The target, a rhodanese domain-containing protein from Galdieria: MSSLPLFSIKPDKLVESLRQGELRSGKLVVVDVRDDDRSLGSIVGSYWLPSDEFIKDVRTSVNHLLEVHPKAKKFVFHCQLSKVRGPRCANMFREEVAMNHQSRAQDMEVYLLEGGFQAFSHKYCRDRELVNGT

The starting binder, a nanobody: QVQLQESGGGLVQAGGSLRLSCAASGTILSYLETGWYRQAPGKEREFVATIRRDRYIKYADSVKGRFTISRDNAKNTVYLQMNSLKPEDTAVYYCAVSVYGNLERLGFVSYWGQGTQVTVSS

This is the structural model for those sequences.
């Protein structure tokens, strides 16, 4: 088990962080692990890392994600519903970071977006600064 | 540090072709959304094309069907093949990279190249 906890985050709380500029300042990364269902739309500014690519080489994917986001402390994972792909990828990320990135892990928070993209878009799809269409 | 170096610009007759290249160092482009913007004299930078993870390619309407974006992962290089060029394609072309998605939104561009001039004569 990873020593780095996995939190839950509701759509409204994520939106607060987005509107405060946490993603644009580099403090927050939203990781979308969907596959073909990303065609249903996306959270603006989300980093697309399909679960099949992530699982194939977790170490390389995590190294790259951390390298291009050197200030990031909050990582929010999601898939369409956050029931299977999201939790799986978040746990693999937490385990890799705890094992091989201990200095970064000290300040890091990892979240799963409750209800995934479906719940987020249900509430916020009309806000084009938060949700891309297809 | 991420550095982007464009090449392949120049002067070409209308109806002609050019291929632009953007070689990257300090990052691996296959993990990022990469593309092209352009700026004509007296105008704002405008989106041209983006490629994201070999699965998503988007073009501005003004270049659709004439321009093709591609990437060579072994050379860590992105290309813009420009065919059927028109005088209104005259601009400085910039390589652009986003560590996020949404390269078509100017505010999400993380890194810019130096630019390469494309001039299309009538």

The site centred on a target loop running from Val44 to Pro50. Around it lay the acidic Asp52 and Glu53, a patch formed by His64, Val68 and His69, the helical Leu23 and Arg24, and the C-terminal Arg128, Glu129 and Asn132. The binder's CDR1 rested on His64, its CDR2 covered Trp48 and the acidic pair, and its CDR3 spread across Val44, Gly45 and their surroundings.

All structures were computed, and each effect was derived by comparing predicted interfaces, not by measurement. Every candidate was built on the best design so far, called the template. Residues are numbered sequentially, not by an antibody scheme.

## Candidate 1: Y31W

The Y31W change in CDR1 did essentially nothing to predicted binding and was not kept. Tyrosine had rested against target His64. Tryptophan did likewise, also reaching Leu49 and making a backbone hydrogen bond to Tyr47. Binder Gly107, however, lost its hydrogen bond to target Arg24, which may have offset those gains.

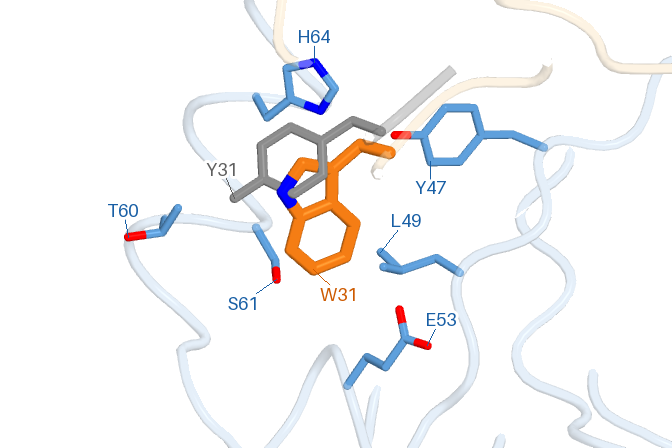
Y31W, with the old side chain gray, the new one orange, and target residues including Tyr47, Leu49 and His64 blue. The close-ups each come from a single predicted structure, whose polar contacts are dashed; the discussion ignores those that don't recur across predictions.

## Candidate 2: G101L

Incorporating G101L in CDR3 reduced the expected affinity. Glycine had only grazed target Ser46, and with leucine the binder could not be placed reliably. A bulky side chain may have crowded the target or disturbed a backbone shape suited to glycine.

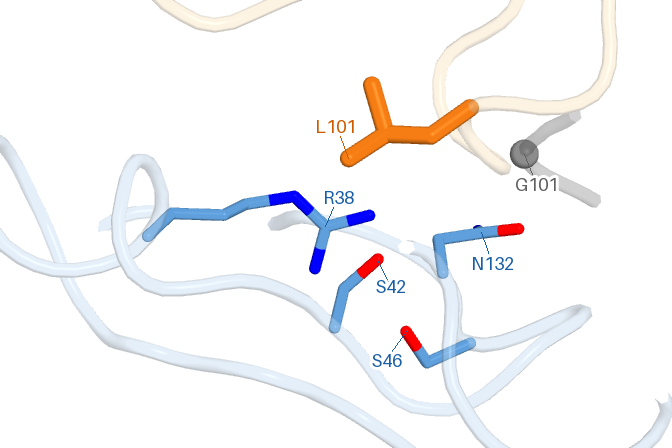
G101L beside target Arg38, Ser42, Ser46 and Asn132.

## Candidate 3: R105I

When R105I was tried in CDR3, modelled binding dropped. Arginine had lain against target Val44, formed a salt bridge with Glu129, and hydrogen-bonded to Asn132 and the Arg128 backbone. The variant's pose was uncertain, but isoleucine can supply none of those polar links, a likely reason for the decline.

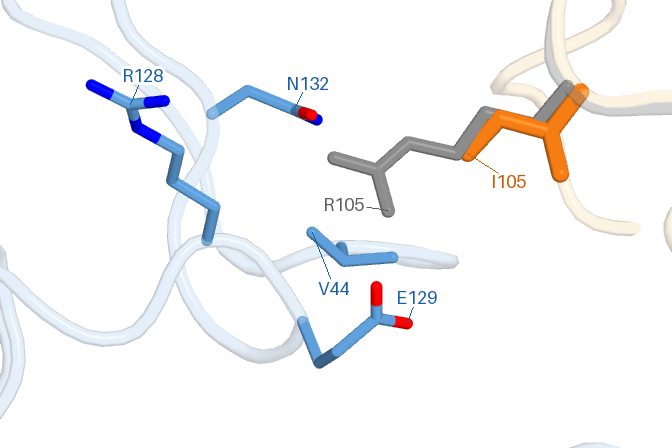
R105I laid onto the earlier design's pose, with target Val44, Arg128, Glu129 and Asn132.

## Candidate 4: G101A

Predicted binding moved downward after G101A. Where glycine had made light contact with target Ser46, alanine left no dependable arrangement to inspect. Even a methyl group appeared unwelcome at this point in CDR3.

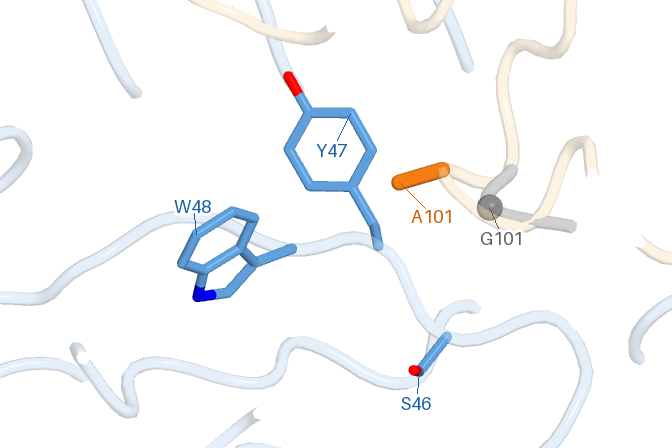
G101A beside target Ser46, Tyr47 and Trp48.

## Candidate 5: G101Q

The G101Q variant was a weaker predicted binder than the template, which was still the starting design. Glutamine offered hydrogen-bonding groups near target Ser46, yet no well-defined complex emerged. Since polar and nonpolar replacements both fared worse, size or backbone freedom probably mattered more than polarity.

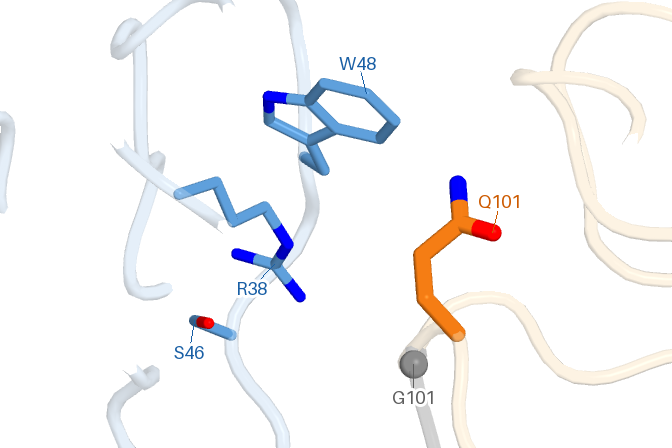
G101Q beside target Arg38, Ser46 and Trp48.

## Candidate 6: Y100N

The Y100N change in CDR3 improved predicted binding, and this candidate became the template. Asparagine preserved tyrosine's packing against target Leu23 and Gly45, while adding a hydrogen bond to His69 and a backbone-to-backbone bond with Ser46. The ring was evidently dispensable, and the smaller amide may have let the loop settle closer.

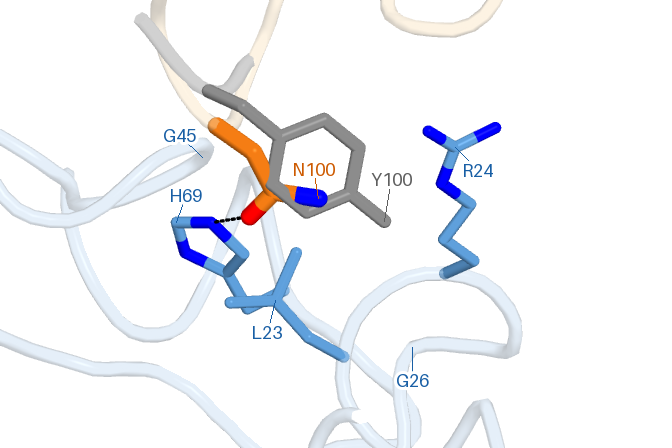
Y100N beside target Leu23, Arg24, Gly45 and His69.

## Candidate 7: N102G

Incorporating N102G in CDR3 sharply reduced the expected affinity. Asparagine had leaned on target Val44 and hydrogen-bonded to Asn132 and the Gly45 backbone. The glycine variant had no trustworthy pose. Removing the side chain presumably sacrificed these links and loosened a loop that already had glycine next door.

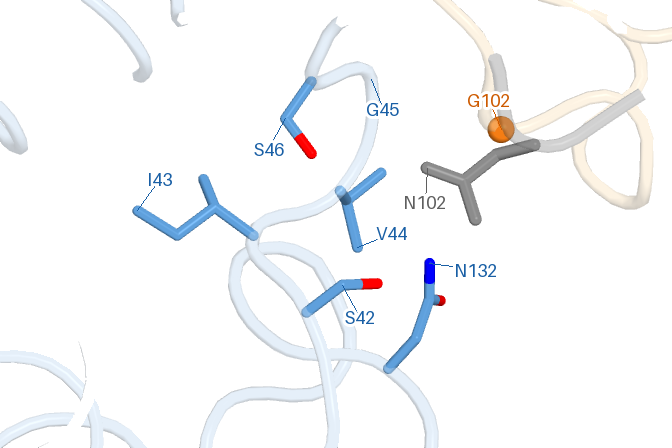
N102G beside target Val44, Gly45 and Asn132.

## Candidate 8: G101A

G101A was tried again, now alongside binder Asn100, and modelled binding dropped. Glycine had brushed target Gly45 and Ser46, whereas alanine brushed Arg38, Ser46 and Trp48. Binder Tyr56 gained packing against target Trp48, but the binder lost Ile28's contact with His64, Arg55's salt bridge to Glu53 and Val99's backbone bond to His69. Such scattered losses suggested that the methyl group had shifted the whole binder.

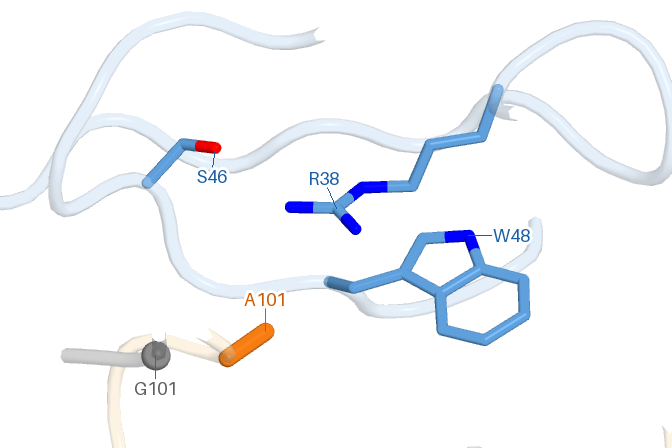
G101A beside target Arg38, Ser46 and Trp48.

## Candidate 9: R55Y

Predicted binding moved steeply downward after R55Y in CDR2. Arginine had lain across target Trp48 and Pro50 while pairing with Asp52 and Glu53. With tyrosine, the binder's position became uncertain. A ring could in principle provide packing, so the missing positive charge was the likelier cause.

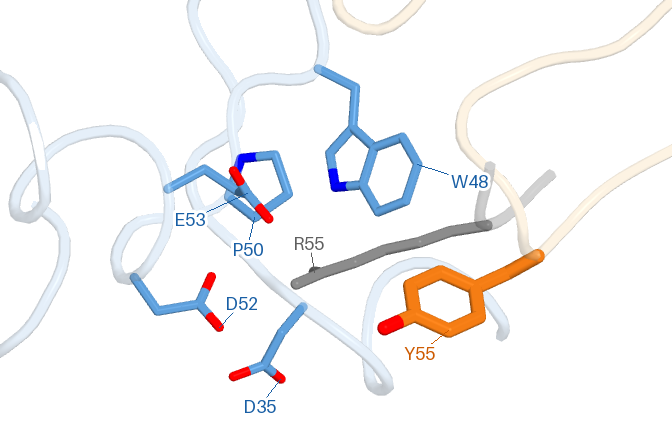
R55Y beside target Trp48, Pro50, Asp52 and Glu53.

## Candidate 10: Y56L

The Y56L variant was a far weaker predicted binder than the template. This CDR2 tyrosine had only skimmed target Trp48, and leucine yielded no reliable complex. So slight a contact did not explain the loss, although the ring may have supported the loop's shape.

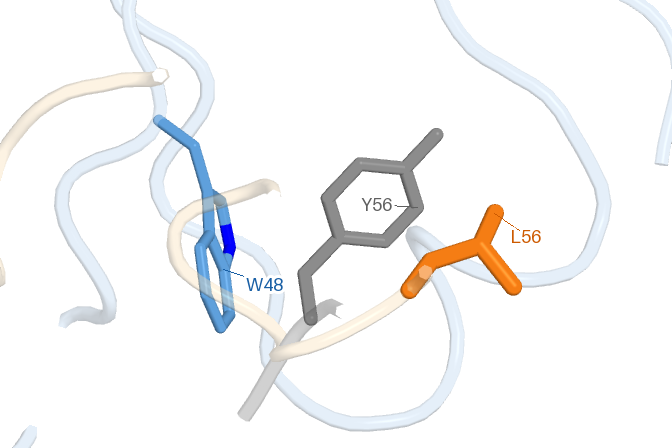
Y56L beside target Trp48.

## Candidate 11: Y31V

The Y31V change in CDR1 improved predicted binding and joined Y100N in the template. Valine kept the backbone hydrogen bond to target Tyr47 and the packing against His64 that tyrosine had by then, but gave up Thr60. Binder Val99 also lost contact with target Val68, and binder Asn100 its bond to His69. The contacts thus did not account for the gain; a compact side chain may simply have fitted more easily.

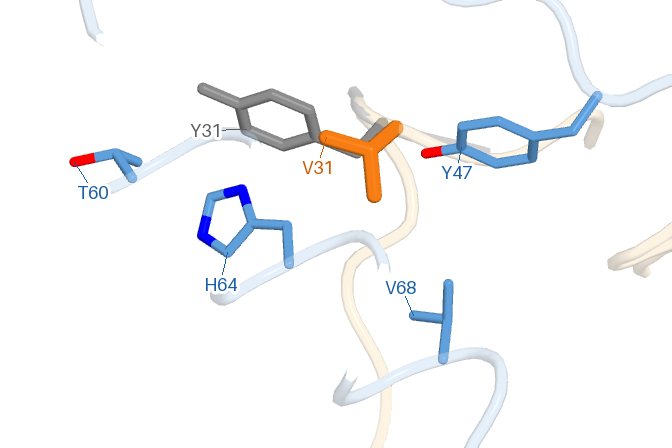
Y31V beside target Tyr47, Thr60, His64 and Val68.

## Candidate 12: D54I

Incorporating D54I in CDR2 greatly reduced the expected affinity. Aspartate had made no consistent contact with the target, and the variant could not be positioned with confidence, so the contacts gave no explanation. Aspartate often stabilizes tight turns that suit isoleucine poorly, and here it may have helped orient the binder's Arg53 and Arg55.

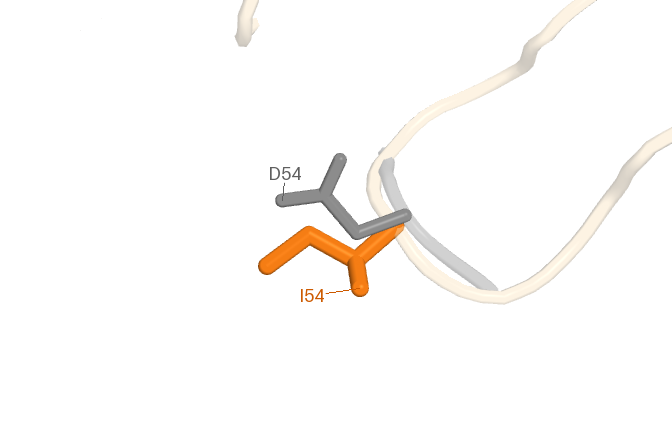
D54I laid onto the earlier design's pose, with no target residue near enough to be drawn.

## Candidate 13: G107S

When G107S was tried in CDR3, modelled binding held steady, and the template kept glycine. Serine turned a glancing contact with target Arg24 into a hydrogen bond. Such a bond may do little more than replace one with water.

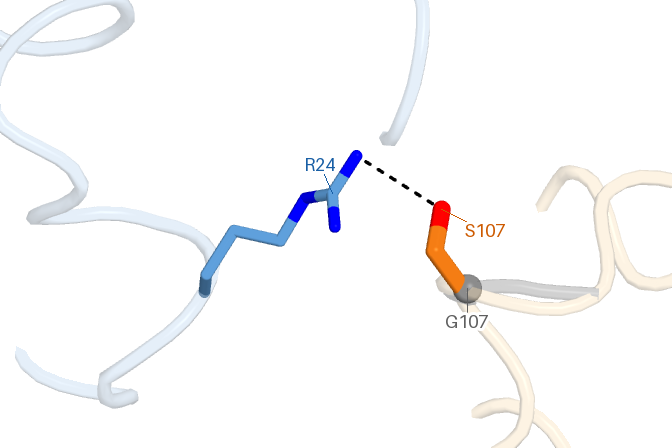
G107S beside target Arg24.

## Candidate 14: R105Q

Predicted binding moved far downward after R105Q. Glutamine merely grazed target Val44, Arg128 and Asn132, lacking arginine's hydrogen bonds and its salt bridge to Glu129.

The rest of CDR3 also changed its contacts. Binder Val99, Asn100 and Gly107 regained links to target Val68, His69 and Arg24, respectively. Meanwhile, binder Val99 lost its hydrogen bond to His69, and Asn100 and Asn102 lost theirs to the target backbone at Leu23 and Gly45. Together with R105I, this suggested a need for arginine's reach and charge.

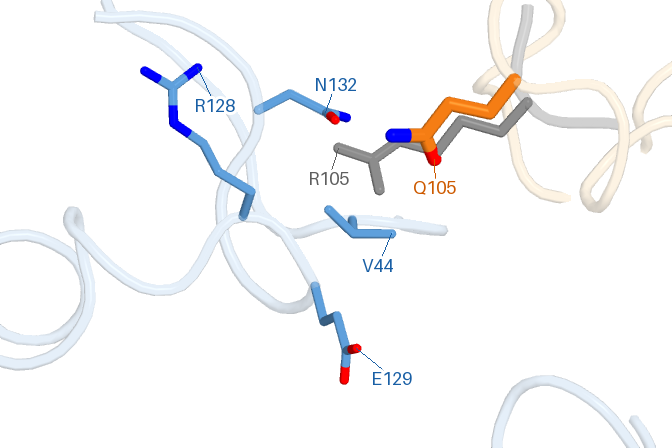
R105Q beside target Val44, Arg128, Glu129 and Asn132.

## Candidate 15: N102D

The N102D variant was a stronger predicted binder than the template and replaced it. Aspartate, nearly identical in shape to asparagine, retained the hydrogen bonds to target Asn132 and the Gly45 backbone. In CDR2, binder Arg55 gained a salt bridge with target Asp35. The carboxylate may have been a better acceptor at a position where glycine had offered no side chain at all.

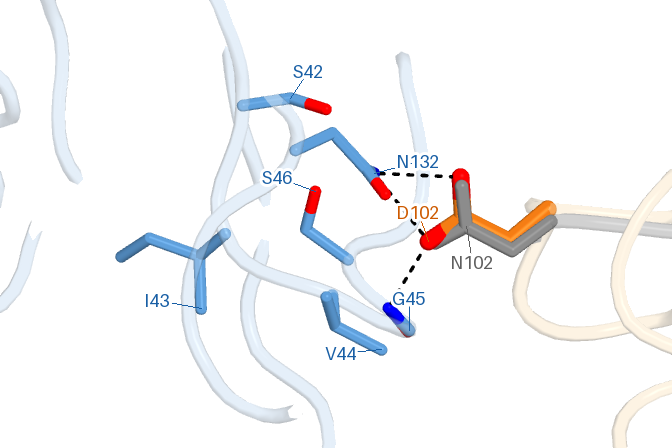
N102D beside target Val44, Gly45, Ser46 and Asn132.

## Candidate 16: R53E

The R53E change in CDR2 reduced predicted binding and was not kept. Arginine had hydrogen-bonded to the backbone of target Trp48, rested on Leu49 and Pro50, and paired with Glu53. Glutamate made no lasting contact, probably because the acidic patch repelled it. Binder Arg52 left the like-charged target Arg38 and traded its packing on Trp48 for a bond to that residue's backbone, while binder Arg55 lost its bridge to Asp35.

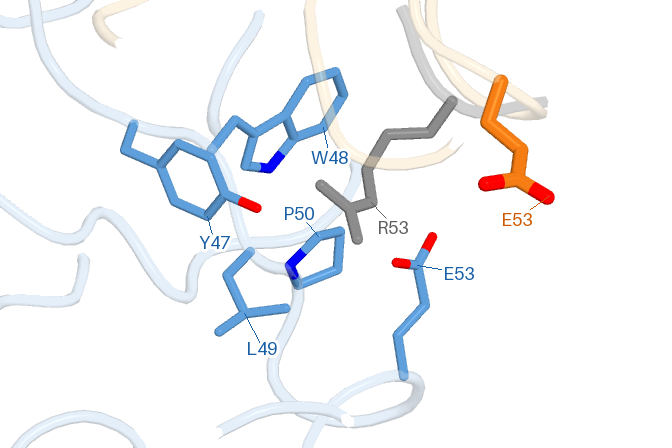
R53E beside target Trp48, Leu49, Pro50 and Glu53.

## The resulting design

Candidate 15, carrying Y31V, Y100N and N102D, was the best design. Its predicted binding was far better than that of the starting design, and its interface was modelled with confidence.

Its sequence: QVQLQESGGGLVQAGGSLRLSCAASGTILSVLETGWYRQAPGKEREFVATIRRDRYIKYADSVKGRFTISRDNAKNTVYLQMNSLKPEDTAVYYCAVSVNGDLERLGFVSYWGQGTQVTVSS

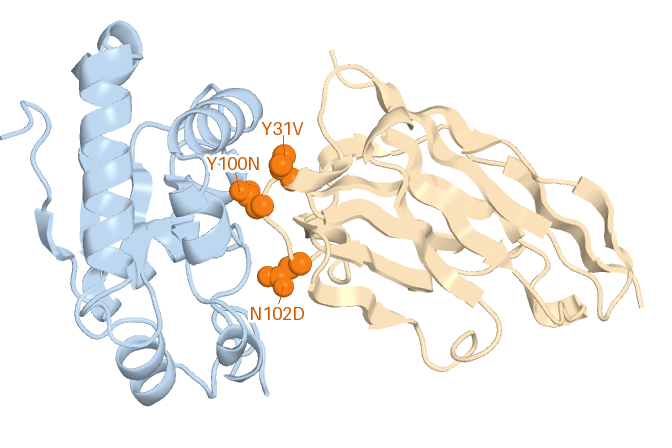
The whole final complex, with the target pale blue, the binder pale orange, and the side chains changed by Y31V, Y100N and N102D as orange spheres.

## What the predictions favored

The predictions favored long, positively charged side chains facing the target's acids. Binder Arg53 and Arg55 served the patch of Asp35, Asp52 and Glu53, while Arg105 served Glu129, and each combined a salt bridge with packing. Along the target's central loop, short polar residues did best: binder Asn100 near Gly45 and His69, and Asp102 between Gly45 and Asn132. At position 31, beside target His64, valine was preferred to either aromatic residue tried. Binder Phe108 covered target Leu23, Arg24, Val44 and Gly45, and binder Val99 held His69, although neither was varied.

The predictions argued against neutralizing or reversing those arginines, adding a side chain at Gly101, or removing the one at position 102. They also favored keeping binder Asp54 and Tyr56, whose replacement was costly despite little or no contact with the target. Extra contacts alone, as with Trp31 and Ser107 in the binder, brought no predicted benefit.